The target is an archaeal ribosomal protein eL8/eL30/eS12/Gadd45 domain-containing protein.

Target sequence: MEAKTETVAKIKKLIEDEKIVLGTNVTLKELKKGNLSKVYLSSNVPASVKEDIEHYAKIADVEVVVTQLTNEDFGVICKKSFLISVSGQKK

Starting nanobody, numbered sequentially along its chain: QVQLVESGGGLVQAGASLRLSCAASGSVSNDVYSAFGWYRQAPGKQRELVAAIGAGSGDTNYADSVKGRFTISRDRAKNMVYLQMNSLKPEDTAVYYCNFRSFATGEKINSWGQGTQVTVSS

All structures and outcomes here are computed predictions, and none comes from an experiment.

## Round 1

What does Phe103Tyr do in the nanobody's CDR3? It is predicted to impair binding severely, so the starting design remains the current lead. Phe103 rests against the target's Val8, Asp73, Val76 and Ile77, and its backbone hydrogen-bonds to Lys12. The variant cannot be placed reliably, perhaps because this largely nonpolar patch takes a hydroxyl poorly.

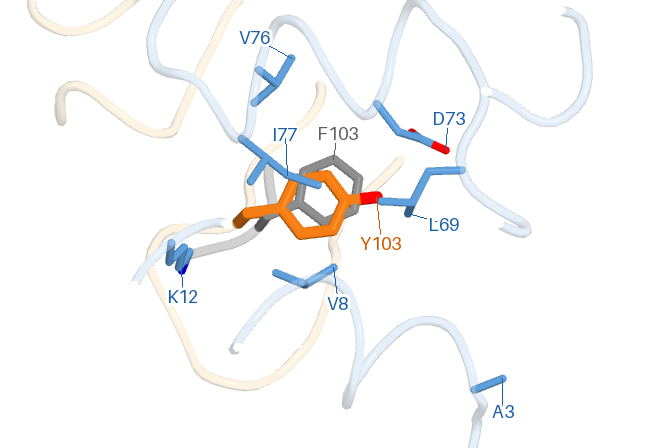
Phe103Tyr near target Val8, Asp73, Val76 and Ile77, with the old side chain gray, the new one orange and target residues blue. Each close-up shows one of several predicted models, with close polar atoms joined by dashes; the description keeps to bonds found in a majority of the models.

## Round 2

How does Ser34Lys fare in CDR1? Predicted binding drops sharply, and the swap is discarded. Ser34 only grazes the target's Val76. No dependable pose emerges with lysine, whose length and charge may be awkward beside that hydrophobic residue.

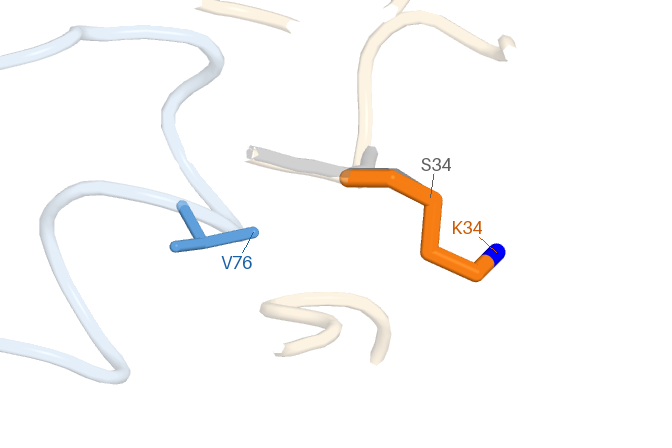
Ser34Lys overlaid on the current lead's pose, beside target Val76.

## Round 3

What follows from Val32Ile + Tyr33Lys in CDR1? The pair is predicted to impair binding badly and is set aside. Both original residues lean on the target's Lys79, and Tyr33 also meets Lys12 and Ile77. The variant's placement is uncertain. A positive charge between two target lysines is a plausible cause, though neither swap is tested alone.

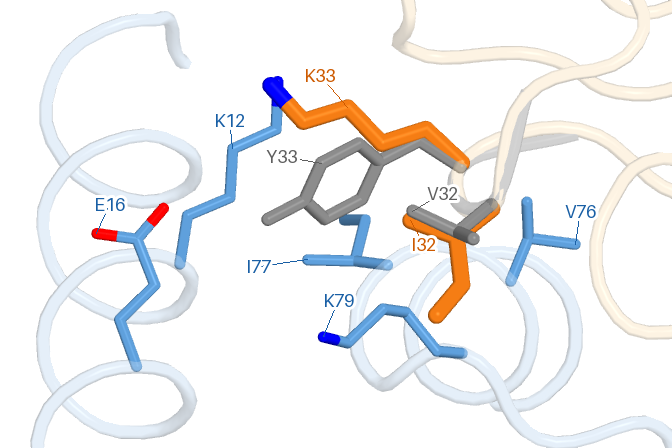
Val32Ile + Tyr33Lys overlaid on the current lead's pose, near target Lys12, Ile77 and Lys79.

## Round 4

Does Ala104Trp in CDR3 make a difference? Predicted binding is essentially unchanged, so alanine stays. Ala104 brushes the target's Lys12, while tryptophan hydrogen-bonds to it through the backbone. The large ring itself appears to add little.

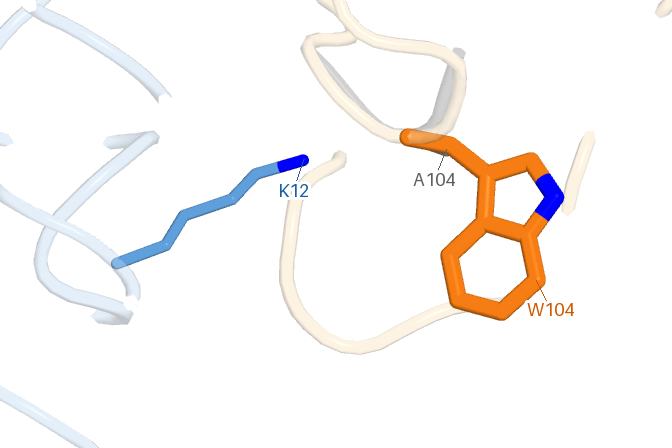
Ala104Trp beside target Lys12.

## Round 5

What about Tyr33Asn + Asn61Ser, in CDR1 and CDR2? Together they are predicted to impair binding greatly, and neither is kept. Tyr33 covers the target's Lys12, Ile77 and Lys79, while Asn61 lies against the loop residues Ser81 and Phe82. Shortening both may remove too much contact, and the model finds no convincing arrangement.

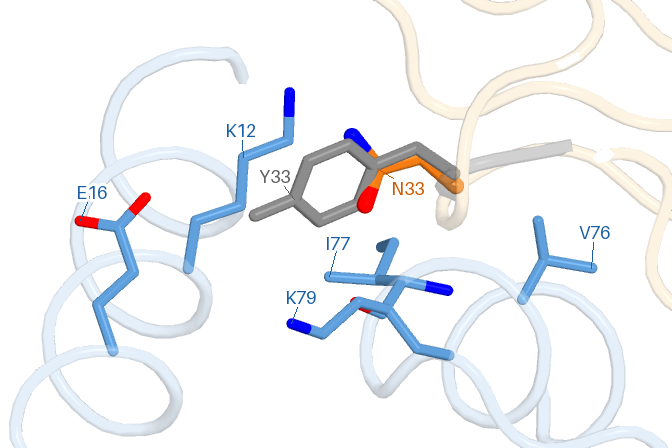
Tyr33Asn overlaid on the current lead's pose, near target Lys12, Ile77 and Lys79.

## Round 6

How does CDR3 respond to Arg101Pro + Phe103Arg? Predicted binding suffers heavily, and the current lead stands. Arg101 touches the target's Val76 and forms salt bridges with Glu72 and Asp73. Proline cannot supply that charge, and arginine at 103 brings one to a mostly hydrophobic patch. Either could account for the lack of a reliable pose.

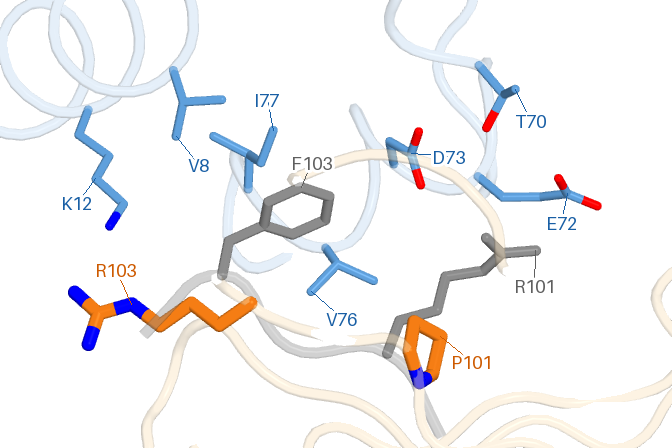
Arg101Pro + Phe103Arg overlaid on the current lead's pose, near target Val8, Glu72, Asp73 and Val76.

## Round 7

Where does Tyr33Ser + Arg101Ile take the design? It is predicted to impair binding and is not adopted. The swaps remove the CDR1 ring beside the target's Ile77 and the CDR3 charge facing Glu72 and Asp73. The resulting pose is too uncertain to show which loss matters more.

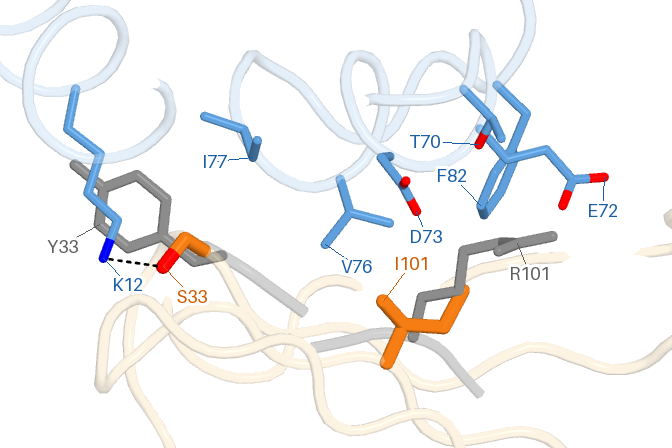
Tyr33Ser + Arg101Ile near target Lys12, Glu72, Asp73 and Ile77.

## Round 8

What happens with Arg101Trp + Ala104Thr in CDR3? The prediction is much weaker binding, so both are dropped. Ala104 has only a glancing contact with the target's Lys12, which makes the loss of Arg101's salt bridges the likelier cause. The variant has no trustworthy pose to support that inference.

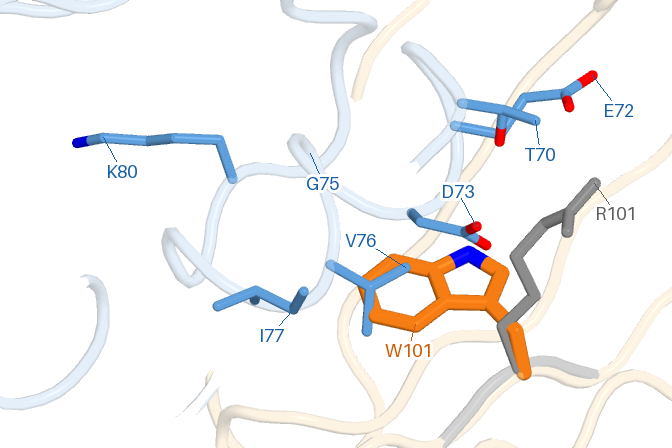
Arg101Trp overlaid on the current lead's pose, near target Glu72, Asp73 and Val76.

## Round 9

What is the effect of Tyr33Ile alone? It is predicted to impair binding markedly, so tyrosine stays in CDR1. Its ring spans the target's Lys12, Ile77 and Lys79, whereas the isoleucine variant settles into no clear position. Hydrophobicity alone seems insufficient here: tyrosine's reach, flat face or hydroxyl probably matters.

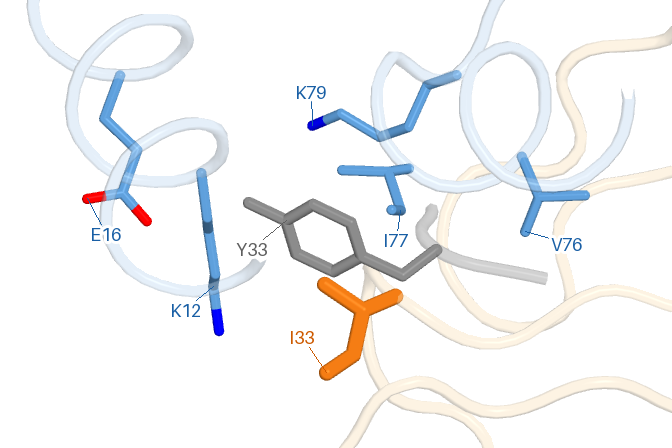
Tyr33Ile near target Lys12, Glu16, Ile77 and Lys79.

## Round 10

What does Gly54Met do in CDR2? It is predicted to improve binding, and this variant becomes the current lead. Glycine makes no consistent contact, while methionine lies along the target's loop residues Lys79, Lys80 and Ser81. Its flexible, nonpolar side chain probably fills unused space against the lysines' hydrocarbon stems.

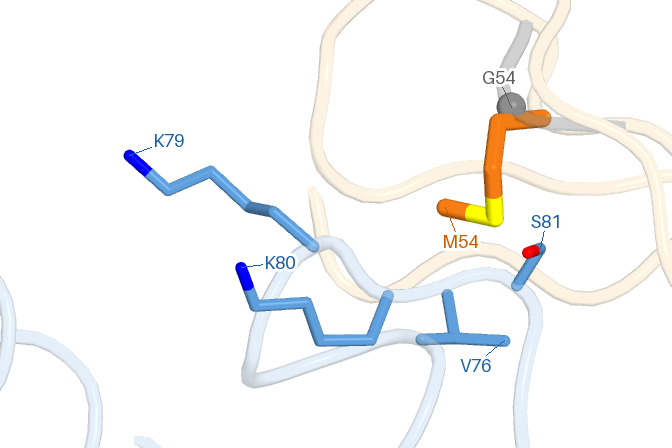
Gly54Met beside target Lys79, Lys80 and Ser81.

## Round 11

How does Asn30Asp + Gly106Asn fare? The pair is predicted to improve binding greatly, and both swaps join Met54 in the current lead. In CDR3, Gly106 only skims the target's Thr5, but asparagine settles against Val8, Ala9 and Lys12 on the same helix and hydrogen-bonds to Lys12. Position 30, in CDR1, has no persistent contact before or after. The contacts point to Asn106, although the two effects are not separated.

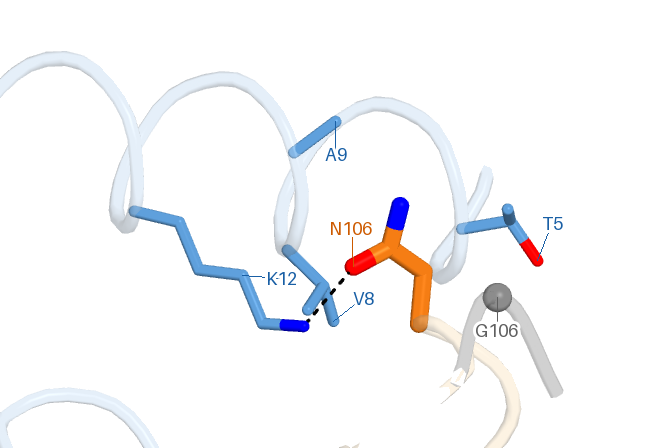
Gly106Asn beside target Thr5, Val8, Ala9 and Lys12.

## Round 12

What comes of Phe103Tyr + Glu107Tyr in CDR3? Predicted binding falls steeply, and the pair is rejected. Tyr103 keeps phenylalanine's contacts, which now include the target's Leu69, and adds a hydrogen bond to Asp73. Tyr107 sits more fully against Thr5 than glutamate does. These contacts do not explain the decline.

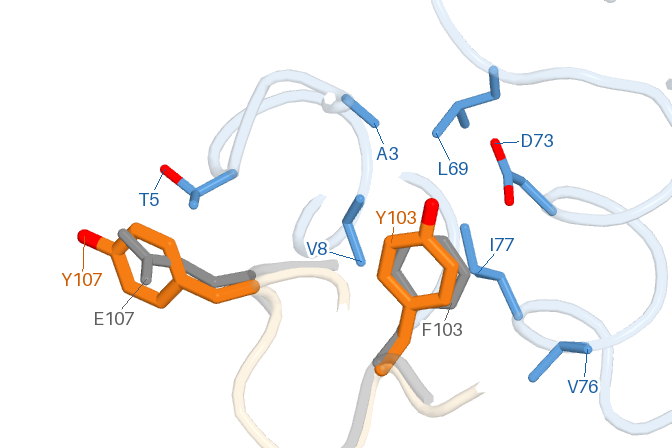
Phe103Tyr + Glu107Tyr near target Thr5, Val8, Leu69 and Asp73.

## Round 13

And Val32Asp + Asn106Trp? This combination is predicted to impair binding strongly, leaving the current lead in place. Asp32 still lies against the target's Lys79, as valine does. Trp106 loses asparagine's hydrogen bond and its contacts with Val8, Ala9 and Lys12, merely grazing Thr5. The ring may be too bulky for this spot, though Asp32 could share the blame.

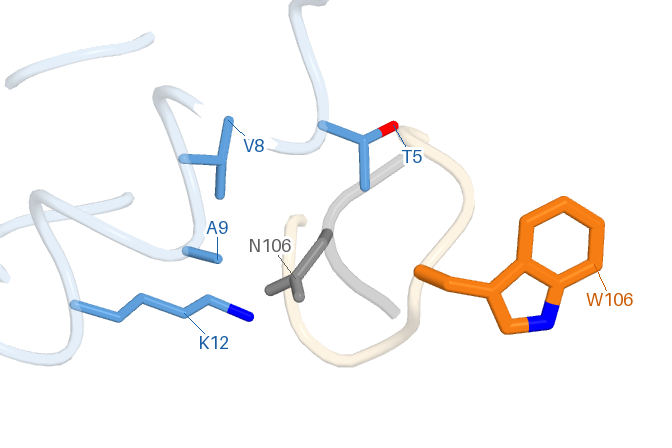
Asn106Trp near target Thr5, Val8, Ala9 and Lys12.

## Round 14

What does Asp59Ala + Phe103Met change? A large loss of binding is predicted, and neither swap carries forward. Position 59, in CDR2, has only marginal contact with the target's Ser81 either way. Met103 retains Val8, Asp73, Ile77 and the backbone bond to Lys12 but gives up Leu69 and Val76. A slender chain may cover this patch less well than a ring, though the swap is not tested alone.

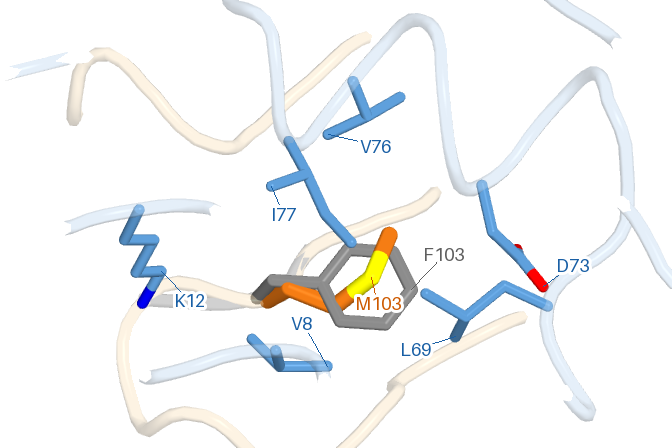
Phe103Met among target Val8, Leu69, Asp73, Val76 and Ile77.

## Round 15

How does Lys108Tyr play out in CDR3? Predicted binding holds about level, and lysine is retained. Lys108 forms a salt bridge with the target's Asp73 but sits near the like-charged Lys4. Tyrosine trades both for contact with Lys4, Thr5 and Val8.

Elsewhere, the binder's Ala35 gains contact with target Val76, but Asn106 loses contact with Val8. Target Glu72 also loses its hydrogen bond to Tyr39 and its salt bridge to Arg101. Gains and losses seem to cancel.

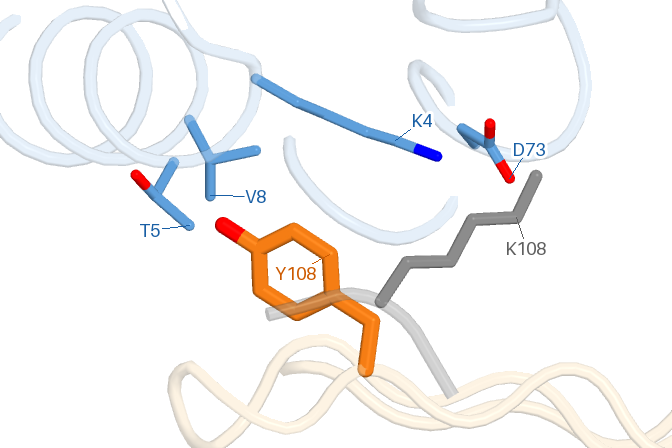
Lys108Tyr near target Lys4, Thr5, Val8 and Asp73.

## Round 16

What does Phe103Arg do by itself? It is predicted to impair binding drastically and is discarded, with no credible pose found. The target's Asp73 might look like a partner for arginine, but phenylalanine's other neighbors include Val8, Leu69, Val76 and Ile77. Burying a charge among them is probably costly.

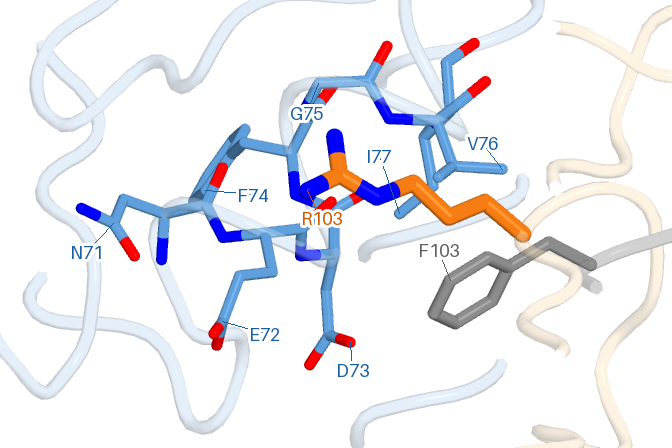
Phe103Arg overlaid on the current lead's pose, near target Asp73, Val76 and Ile77.

## Round 17

How does Phe103Tyr alone fare in the current lead? The swap is predicted to impair binding, so phenylalanine stays. Tyrosine gains a hydrogen bond to the target's Asp73 but loses Leu69 and Val76, and the binder's Lys108 no longer rests against Asp73. Every design with Tyr103 does worse, suggesting that the hydroxyl costs more than its bond returns.

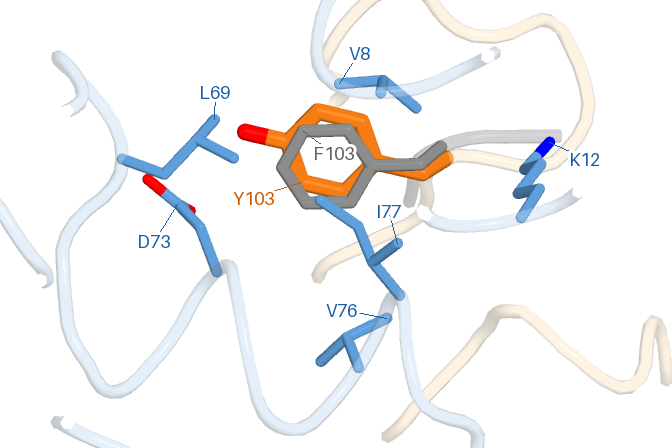
Phe103Tyr among target Val8, Leu69, Asp73, Val76 and Ile77.

## Round 18

What results from Met54Asp + Arg101Phe? Predicted binding is far weaker, and the pair is dropped. Aspartate replaces the nonpolar chain along the target's Lys79, Lys80 and Ser81, while phenylalanine cannot form salt bridges with Glu72 and Asp73. With the variant's position unresolved, either swap or both may be responsible.

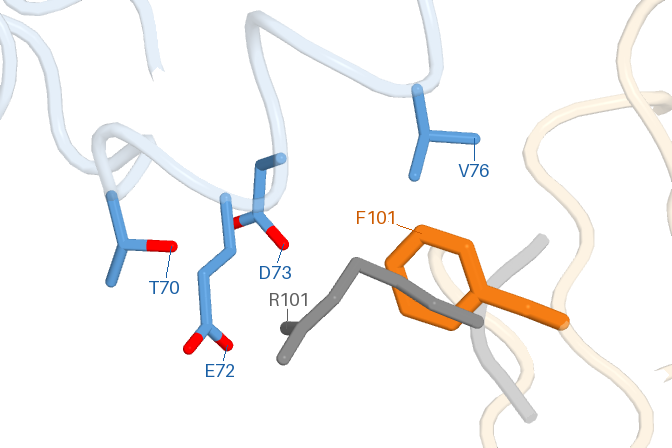
Arg101Phe near target Glu72, Asp73 and Val76.

## The final design

The best design comes from round 11. It carries Asn30Asp + Gly54Met + Gly106Asn, has a confidently modelled interface and is predicted to bind far better than the start.

Final sequence: QVQLVESGGGLVQAGASLRLSCAASGSVSDDVYSAFGWYRQAPGKQRELVAAIMAGSGDTNYADSVKGRFTISRDRAKNMVYLQMNSLKPEDTAVYYCNFRSFATNEKINSWGQGTQVTVSS

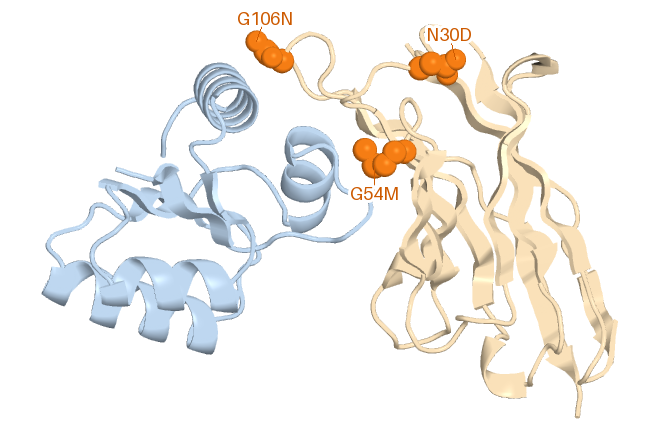
The whole final complex, with the target pale blue, the binder pale orange and side chains that differ from the start as orange spheres.

## What this target wants

The predictions favor a plain aromatic ring at binder position 103, covering the target's Val8, Leu69, Val76 and Ile77. They favor tyrosine at 33, against Lys12, Ile77 and Lys79, where in the final model it also hydrogen-bonds to Glu16. Arginine at 101 suits the acidic Glu72 and Asp73, although its replacements are only tested alongside other swaps.

Around this core, the models favor methionine at 54 along the target's Lys79 to Ser81 loop, and a compact hydrogen-bonding asparagine at 106 beside Lys12, which arrives together with Asp30. The binder's Val32, Tyr39, Leu49, Thr60 and Asn61 supply further contacts, while 104 tolerates tryptophan and 108 tolerates tyrosine without predicted gain.

The predictions argue against a hydroxyl or positive charge at 103, lysine at 34, and giving up the ring at 33 or the charge at 101.